# Side-chain changes in a minibinder against a Pectinidae death domain-containing protein

Target sequence: MAQTATSMTPEQVKKIEANYAEIVKNVQADDIMDYFVDQGYFSIEDVVEDIMRGKTPQDQIERLVMLLHQKRSKAGIFDFFLNQLAEHSNEDLAKKIRETEKRPIQVSENGAGDDRYPEIPEKLKIKSVTDKYAMFLSKTFPPQKLIAFGACLGFNDVEISQVQADNEKYGGSTVIHQLIVRWKNRTGRSATLGTLHNLFQEHSDDIDLNSEAYAKALDKIIKS

Starting binder sequence: MSPEELRLVREVLRYFLRELERRGDSVEALKAMYEAYREARVEGDPDEAVRRLRRKMEEILRR

Modelled complex:
């Protein structure tokens, strides 16, 4: 009796996200997407109404990776994805993804005094995140990292995709803003700038936050 | 069929799907076209695979 593969773990999600740029650059969605349908990971609607609506090969593989995250609960999908890469001229990338370290390189093993993000004043840590603060913060995040950002806030791929579908016509910063607002509403009284800052710091490698822009956003929050 | 030959077949599929979408055809038509492609993948001859896709497209257009 063989144990079937499990849902994609948070570690496996991070391995894909850490290699996202290389996936987009080198992987052709056309080469692999129909095998995902064969295995029941994707529906035909996923292919014809999402992936194939991408206007460039890059758009298509980005949509495929988003579907991969949305379907992450399906057993075996991570290993299947890597096998498809290996079978379709991307075996070095598949190996790289599997062997990617889950945690960031220990460049800042001290932890304290990390210059990557500014220190947040103690009195600001206890302030509740308002819609205005969320607006200032939304401008600091690259929209291309939407999946990583949503995961940082604790959203699953379905939730992230829904917010994206509802808001993408208003721009990427609006999607980010709405994710922060939904996080705030879900988190309740614990939705403070300190809590949010800690999430960003803990996931800094994943979300690629611009430290200068973040410092400016914090400055605006202080002066508001 | 070789990887390159299959890619050419998928380019034909993409063209047909875009034409069906431009015409405003139903999701059922798009799915039927894609299913025809999936059946055609087993052809050893890419020209025969393309002919199967073309025949399916003609069938859909006749309704």
């Amino acid at each position: 009796m063989a144990q079937t593969a499990t849902s994609m773990t948070p570690e496996q999600v991070k391995k894909i996200e850490a290699n996202y740029a290389e996936i987009v650059k080198n992987v052709q969605a056309d080469d692999i997407m129909d095998y995902f349908v064969d295995q029941g990971y994707f529906s035909i609607e996923d292919v014809v109404e999402d992936i194939m609506r991408g206007k460039t090969p890059q758009d298509q593989i980005e949509r495929l990776v988003m579907l991969l995250h949305q379907k992450r609960s399906k057993a075996g999908i991570f290993d299947f994805f890597l096998n498809q890469l290996a079978e379709h001229s991307n075996e070095d990338l598949a190996k790289k993804i599997r062997e990617t370290e889950k945690r960031p390189i220990q460049v800042s093993e001290n932890g304290a005094g990390d210059d990557r993000y500014p220190e947040i004043p103690e009195k600001l840590k206890i302030k509740s995140v308002t819609d205005k603060y969320a607006m200032f913060l939304s401008k600091t995040f690259p929209p291309q990292k939407l999946i990583a950002f949503g995961a940082c806030l604790g959203f699953n791929d379905v939730e992230i995709s829904q917010v994206q579908a509802d808001n993408e016509k208003y721009g990427g910063s609006t999607v980010i803003h709405q994710l922060i607002v939904r996080w705030k509403n879900r988190t309740g009284r614990s939705a403070t700038l300190g809590t949010l800052h800690n999430l960003f710091q803990e996931h800094s490698d994943d979300i690629d936050l611009n430290s200068e822009a973040y410092a400016k956003a914090l400055d605006k929050i202080i002066k508001s | 069929m070789s990887p390159e030959e299959l890619r050419l077949v998928r380019e034909v599929l993409r063209y047909f799907l875009r034409e069906l979408e431009r015409r405003g055809d139903s999701v059922e038509a798009l799915k039927a076209m894609y299913e025809a492609y999936r059946e055609a993948r087993v052809e050893g001859d890419p020209d025969e695979a393309v002919r199967r896709l073309r025949r399916k497209m003609e069938e859909i257009l006749r309704r």

## The site

The target was a death domain-containing protein from scallops (Pectinidae), or possibly one domain of it. The site was helical and largely acidic. Target residues D30, D31, D34 and D38 formed an aspartate cluster beside a hydrophobic patch of V37, I44, V47, V48 and M52, which was bordered by E45, E49 and R53. The 63-residue binder met this surface with its first two helices.

All structures and effects on binding were computed rather than measured, and the predictions may be mistaken. Each mutant was made from the best binder so far, the incumbent, and compared with it.

## The aspartate cluster and the charged border

R to K at position 10, with A to V at position 36, was favored by the calculation. In helix 1, R10 had formed a salt bridge with target D31. K10 bridged to target D30 and D34 instead, while preserving the packing and backbone hydrogen bond to D30. Binder R7 also lost its bridge to target D31. Position 36, in helix 2, made no steady contact in either form, so the lysine was the likelier cause, although it was not tested alone. This mutant became the incumbent.

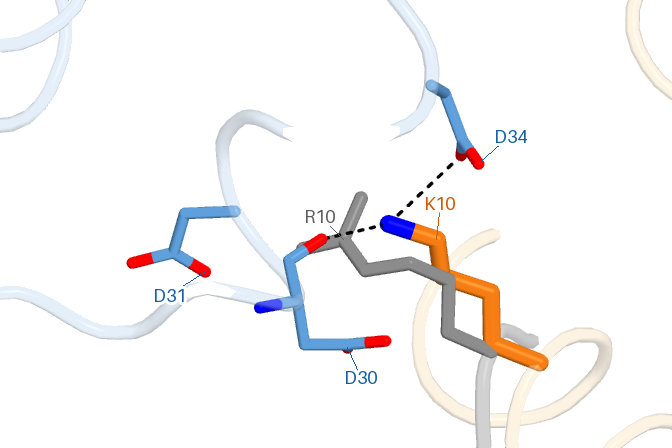
R to K at position 10, with the old side chain in gray, the new one in orange and target D30, D31 and D34 in blue. Dashes in these pictures mark polar contacts in a single prediction; some don't hold up in repeat predictions, and the text doesn't count them.

A mutant combining E to L at position 21, V to E at position 27 and E to R at position 35 was strongly disfavored. In the incumbent, E21 of helix 1 paired with target R53, while V27 and E35 of helix 2 lay against target E49 and I44, respectively. The mutant could not be placed reliably on the target. Removing a salt bridge and setting an acid beside target E49 may both have contributed.

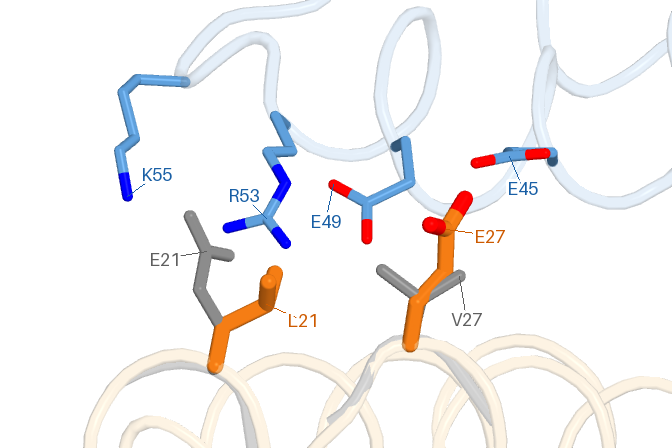
E to L at position 21 and V to E at position 27, overlaid on the earlier pose, with target E45, E49, R53 and K55.

Changing V to A at position 27, Y to I at position 37 and R to I at position 38 was predicted to weaken binding greatly. V27 had touched target E49, Y37 had hydrogen-bonded to target D34, and R38 had contacted target V37 and paired with D38. No dependable binding arrangement emerged, and the loss could not be assigned to any one of these helix 2 changes.

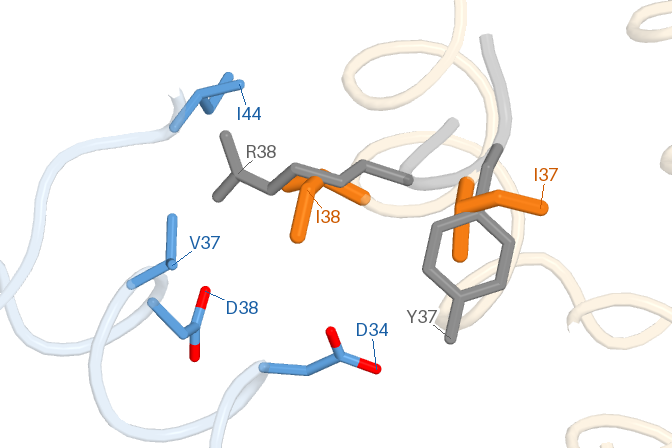
R to I at position 38 and Y to I at position 37, with target D34, V37, D38 and I44.

On its own, E to I at position 21 was disfavored. The isoleucine rested against target M52 but gave up the salt bridge to target R53, and binder K10, Y34 and R41 also lost contacts. Hydrophobic packing apparently did not compensate for the charge pair.

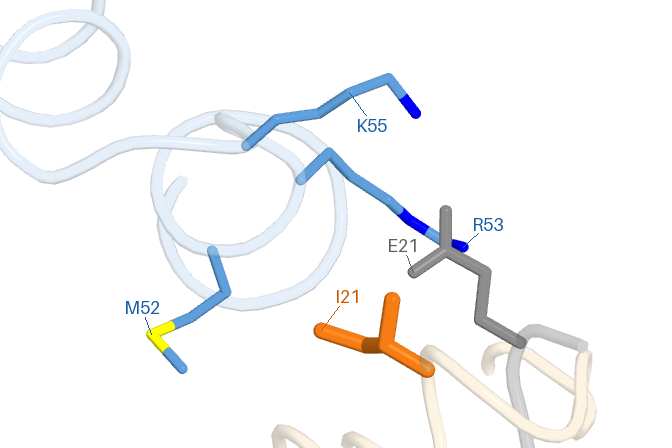
E to I at position 21, with target M52, R53 and K55.

## The hydrophobic patch and its polar neighbors

The calculation strongly favored P to R at position 3, L to M at position 17 and L to K at position 30, made together. In helix 1, M17 reached target V48 as well as M52, which the leucine had already touched. In helix 2, K30 kept the contact with target V48 and added a salt bridge to E49, despite the nearby positive charge of target R53. Lysine can suit such a boundary because its hydrocarbon stem packs while its tip pairs with an acid. R3 only grazed target E87, and binder K10 and R14 lost some packing. The individual contributions were unresolved, and all three changes were carried forward.

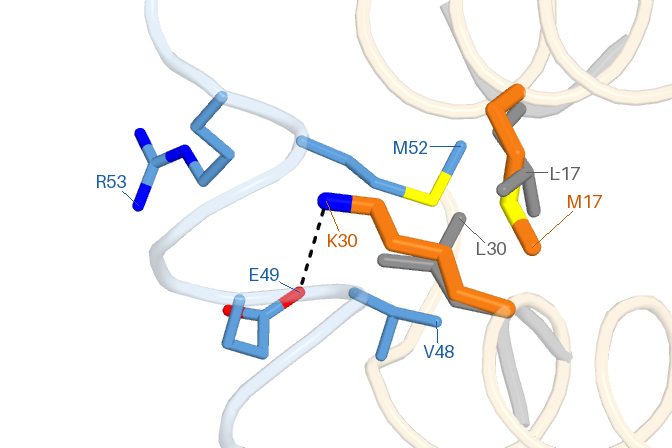
L to K at position 30 and L to M at position 17, with target V48, E49, M52 and R53.

K to R at position 10, E to R at position 21 and K to L at position 30 were together predicted to weaken binding sharply. R10 paired with target D31 in place of D34, and L30 lost the bridge to target E49. R21 hydrogen-bonded to the backbone of target V48 but brought a positive charge close to R53. Repulsion and lost charge pairs probably outweighed the new contacts, including those gained by binder R14 and Y34.

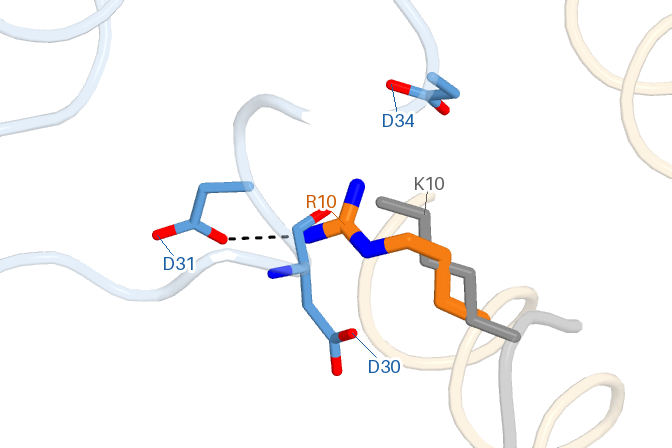
K to R at position 10, with target D30, D31 and D34.

The mutant carrying K to Y at position 10, M to Y at position 17 and Y to A at position 37 was heavily disfavored. It removed the side chains through which K10 and Y37 had engaged target D34, and introduced a bulky ring where flexible M17 had lain against target V48 and M52. Either effect might explain why no reliable complex was modelled.

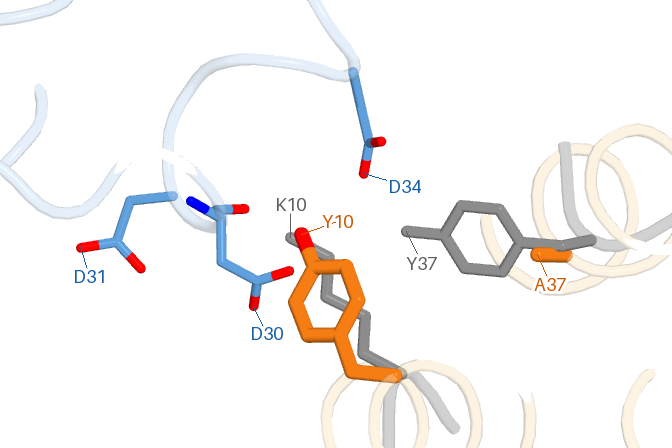
K to Y at position 10 and Y to A at position 37, overlaid on the earlier pose, with target D30, D31 and D34.

E to D at position 21 left predicted binding about the same. The shorter acid still paired with target R53 and still sat near target E49, suggesting that charge mattered more than length here. The incumbent kept E21.

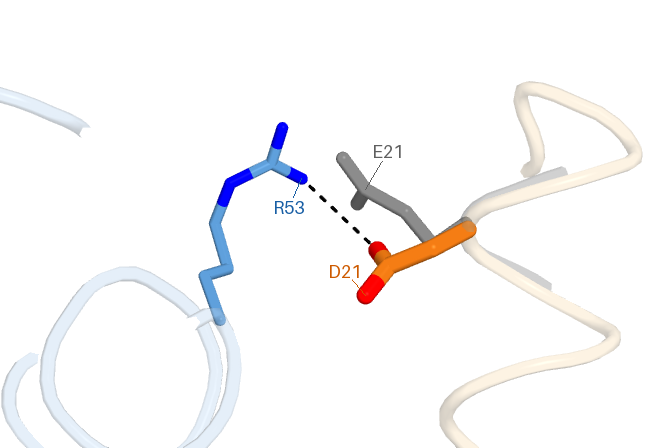
E to D at position 21, with target R53.

R to F at position 14, combined with R to E at position 38, was strongly disfavored by the calculation. In helix 1, F14 traded a salt bridge with target D30 for packing against M33 and M52. E38 placed a negative charge beside target D38, the arginine's former partner, and the binder shifted on the site. Both changes plausibly spoiled the charge match with the aspartate cluster.

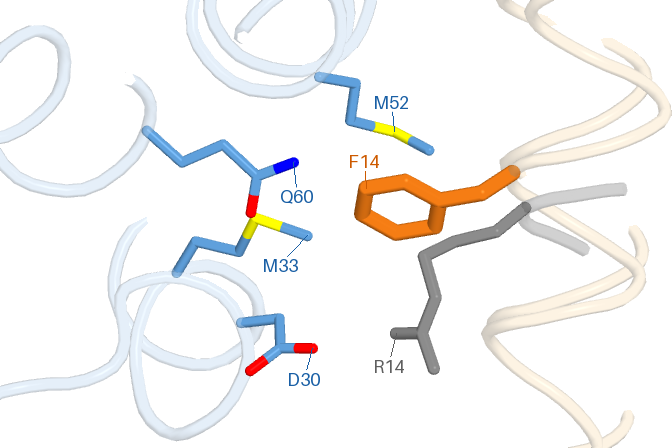
R to F at position 14, with target D30, M33, M52 and Q60.

## The helix 2 face and positions outside the interface

R to A at position 62 was neither favored nor disfavored. This helix 3 position had no steady contact with the target before or after, and the change was not kept.

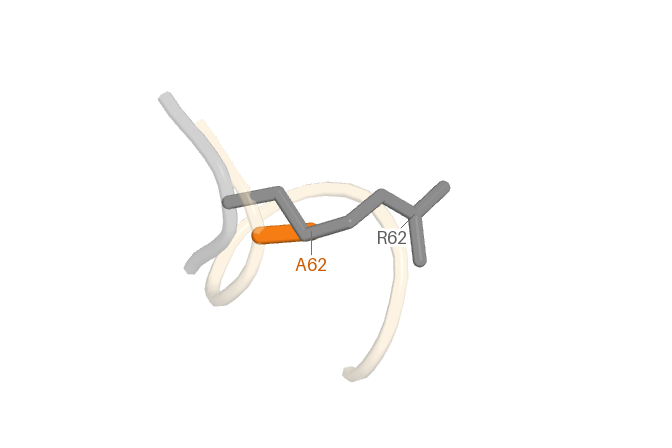
R to A at position 62, with no target residue near enough to be drawn.

Changing K to M at position 31 made little difference to predicted binding. Methionine lay against target I44, as lysine had, and also touched target E45. A long side chain seemed sufficient with or without a charge, and the incumbent stood.

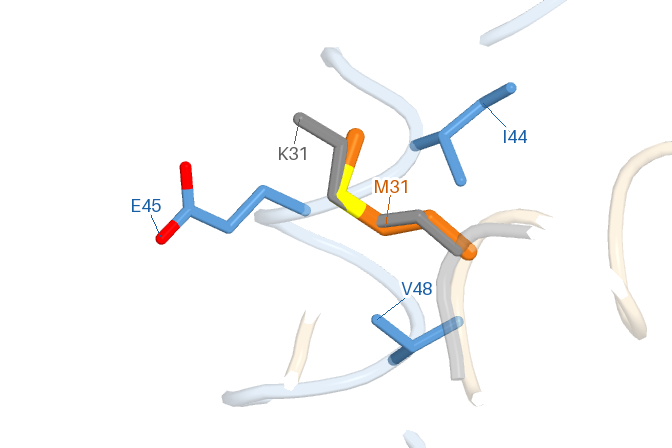
K to M at position 31, with target I44, E45 and V48.

K to H at position 30 was predicted to weaken binding. Histidine, shorter and mostly uncharged, kept the packing against target V48 but lost the bridge to E49. A new pairing of binder E21 with target K55 did not appear to compensate. This single change supported a role for the lysine's salt bridge, which leucine had also lacked.

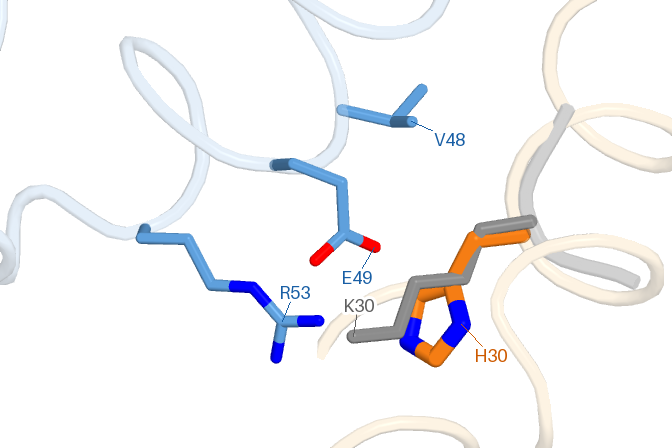
K to H at position 30, with target V48, E49 and R53.

R to L at position 38 was predicted to strengthen binding. Leucine gave up the bridge to target D38 and the contact with V37, but stayed against target I44 and gained packing with D34. Binder Y34 additionally reached target M52. Improved packing may have outweighed the lost charge pair, so loss of that bridge alone was unlikely to explain the earlier mutants carrying I38 or E38. This mutant became the incumbent.

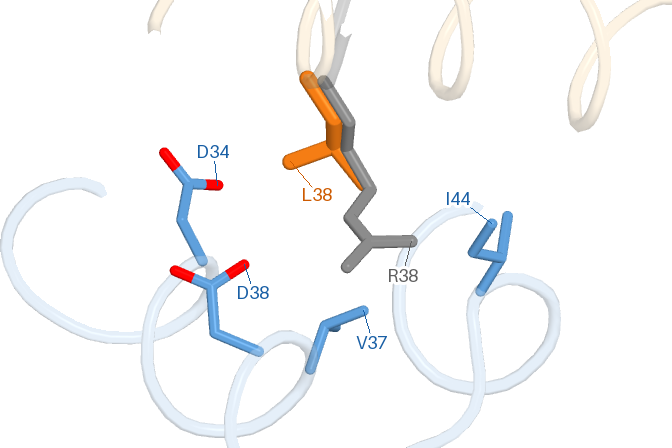
R to L at position 38, with target D34, V37, D38 and I44.

The calculation was essentially indifferent to R to Q at position 18, K to M at position 31 and R to Q at position 63. Position 18 in helix 1 and position 63 at the chain's end made no lasting target contact, and M31 again touched target I44 and E45. None of these changes was retained.

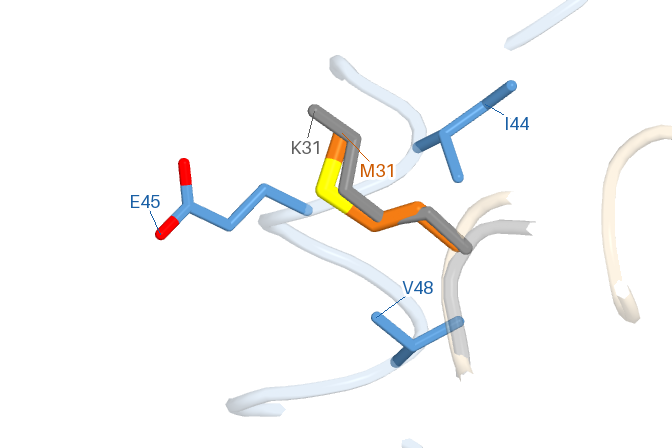
K to M at position 31, shown beside target I44, E45 and V48.

Y to R at position 34 was strongly disfavored. The binder's tyrosine had spanned target I44, V47, V48 and M52 while hydrogen-bonding to target D34. With arginine, no trustworthy placement was found, probably because a flexible, charged side chain could not replace the ring on the hydrophobic patch.

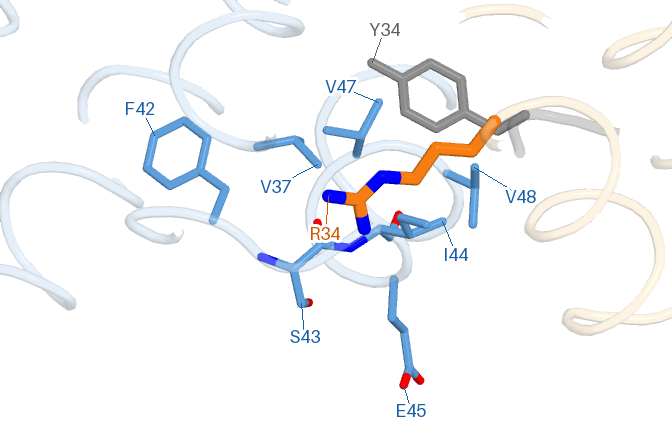
Y to R at position 34, overlaid on the earlier pose, with target residues including V37, I44, V47 and V48.

## The interface as a whole

The best design was the incumbent established by R to L at position 38. It also carried P to R at position 3, R to K at position 10, L to M at position 17, L to K at position 30 and A to V at position 36. The calculation favored it strongly over the start and modelled its interface with confidence.

Final binder sequence: MSREELRLVKEVLRYFMRELERRGDSVEAKKAMYEVYLEARVEGDPDEAVRRLRRKMEEILRR

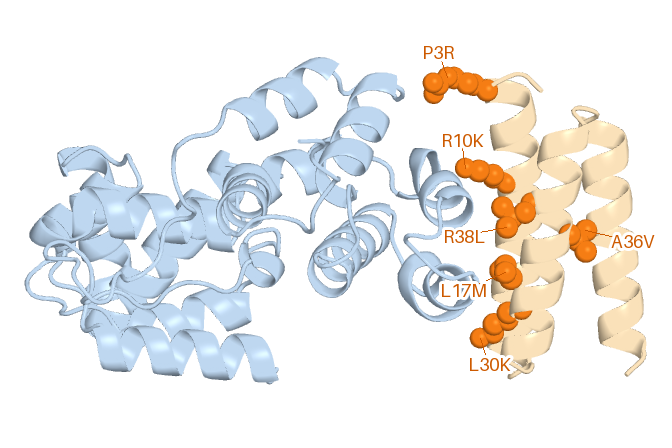
The final complex, with the target in pale blue, the binder in pale orange and side chains that differ from the start as orange spheres.

The predictions favored a binder that covered the target's hydrophobic patch and matched the charges around it. Tyrosine at position 34 was central to the patch, accompanied by methionine at 17 and leucine at 38. At the border, the preferred residues were lysine at 30, facing target V48 and E49, and either acid at 21, facing target R53. Binder K10, R14, Y37 and R41 supplied hydrogen bonds or salt bridges to the aspartate cluster, although none was varied alone. Position 31 accepted lysine or methionine, and positions 18, 62 and 63 tolerated the changes tried.

The predictions argued against arginine at 34, histidine at 30 and loss of the acid at 21. On the weaker evidence of combined changes, they also argued against aromatic rings at 10, 14 or 17, removal of the tyrosine at 37, and acids at 27 or 38, close to the target's own.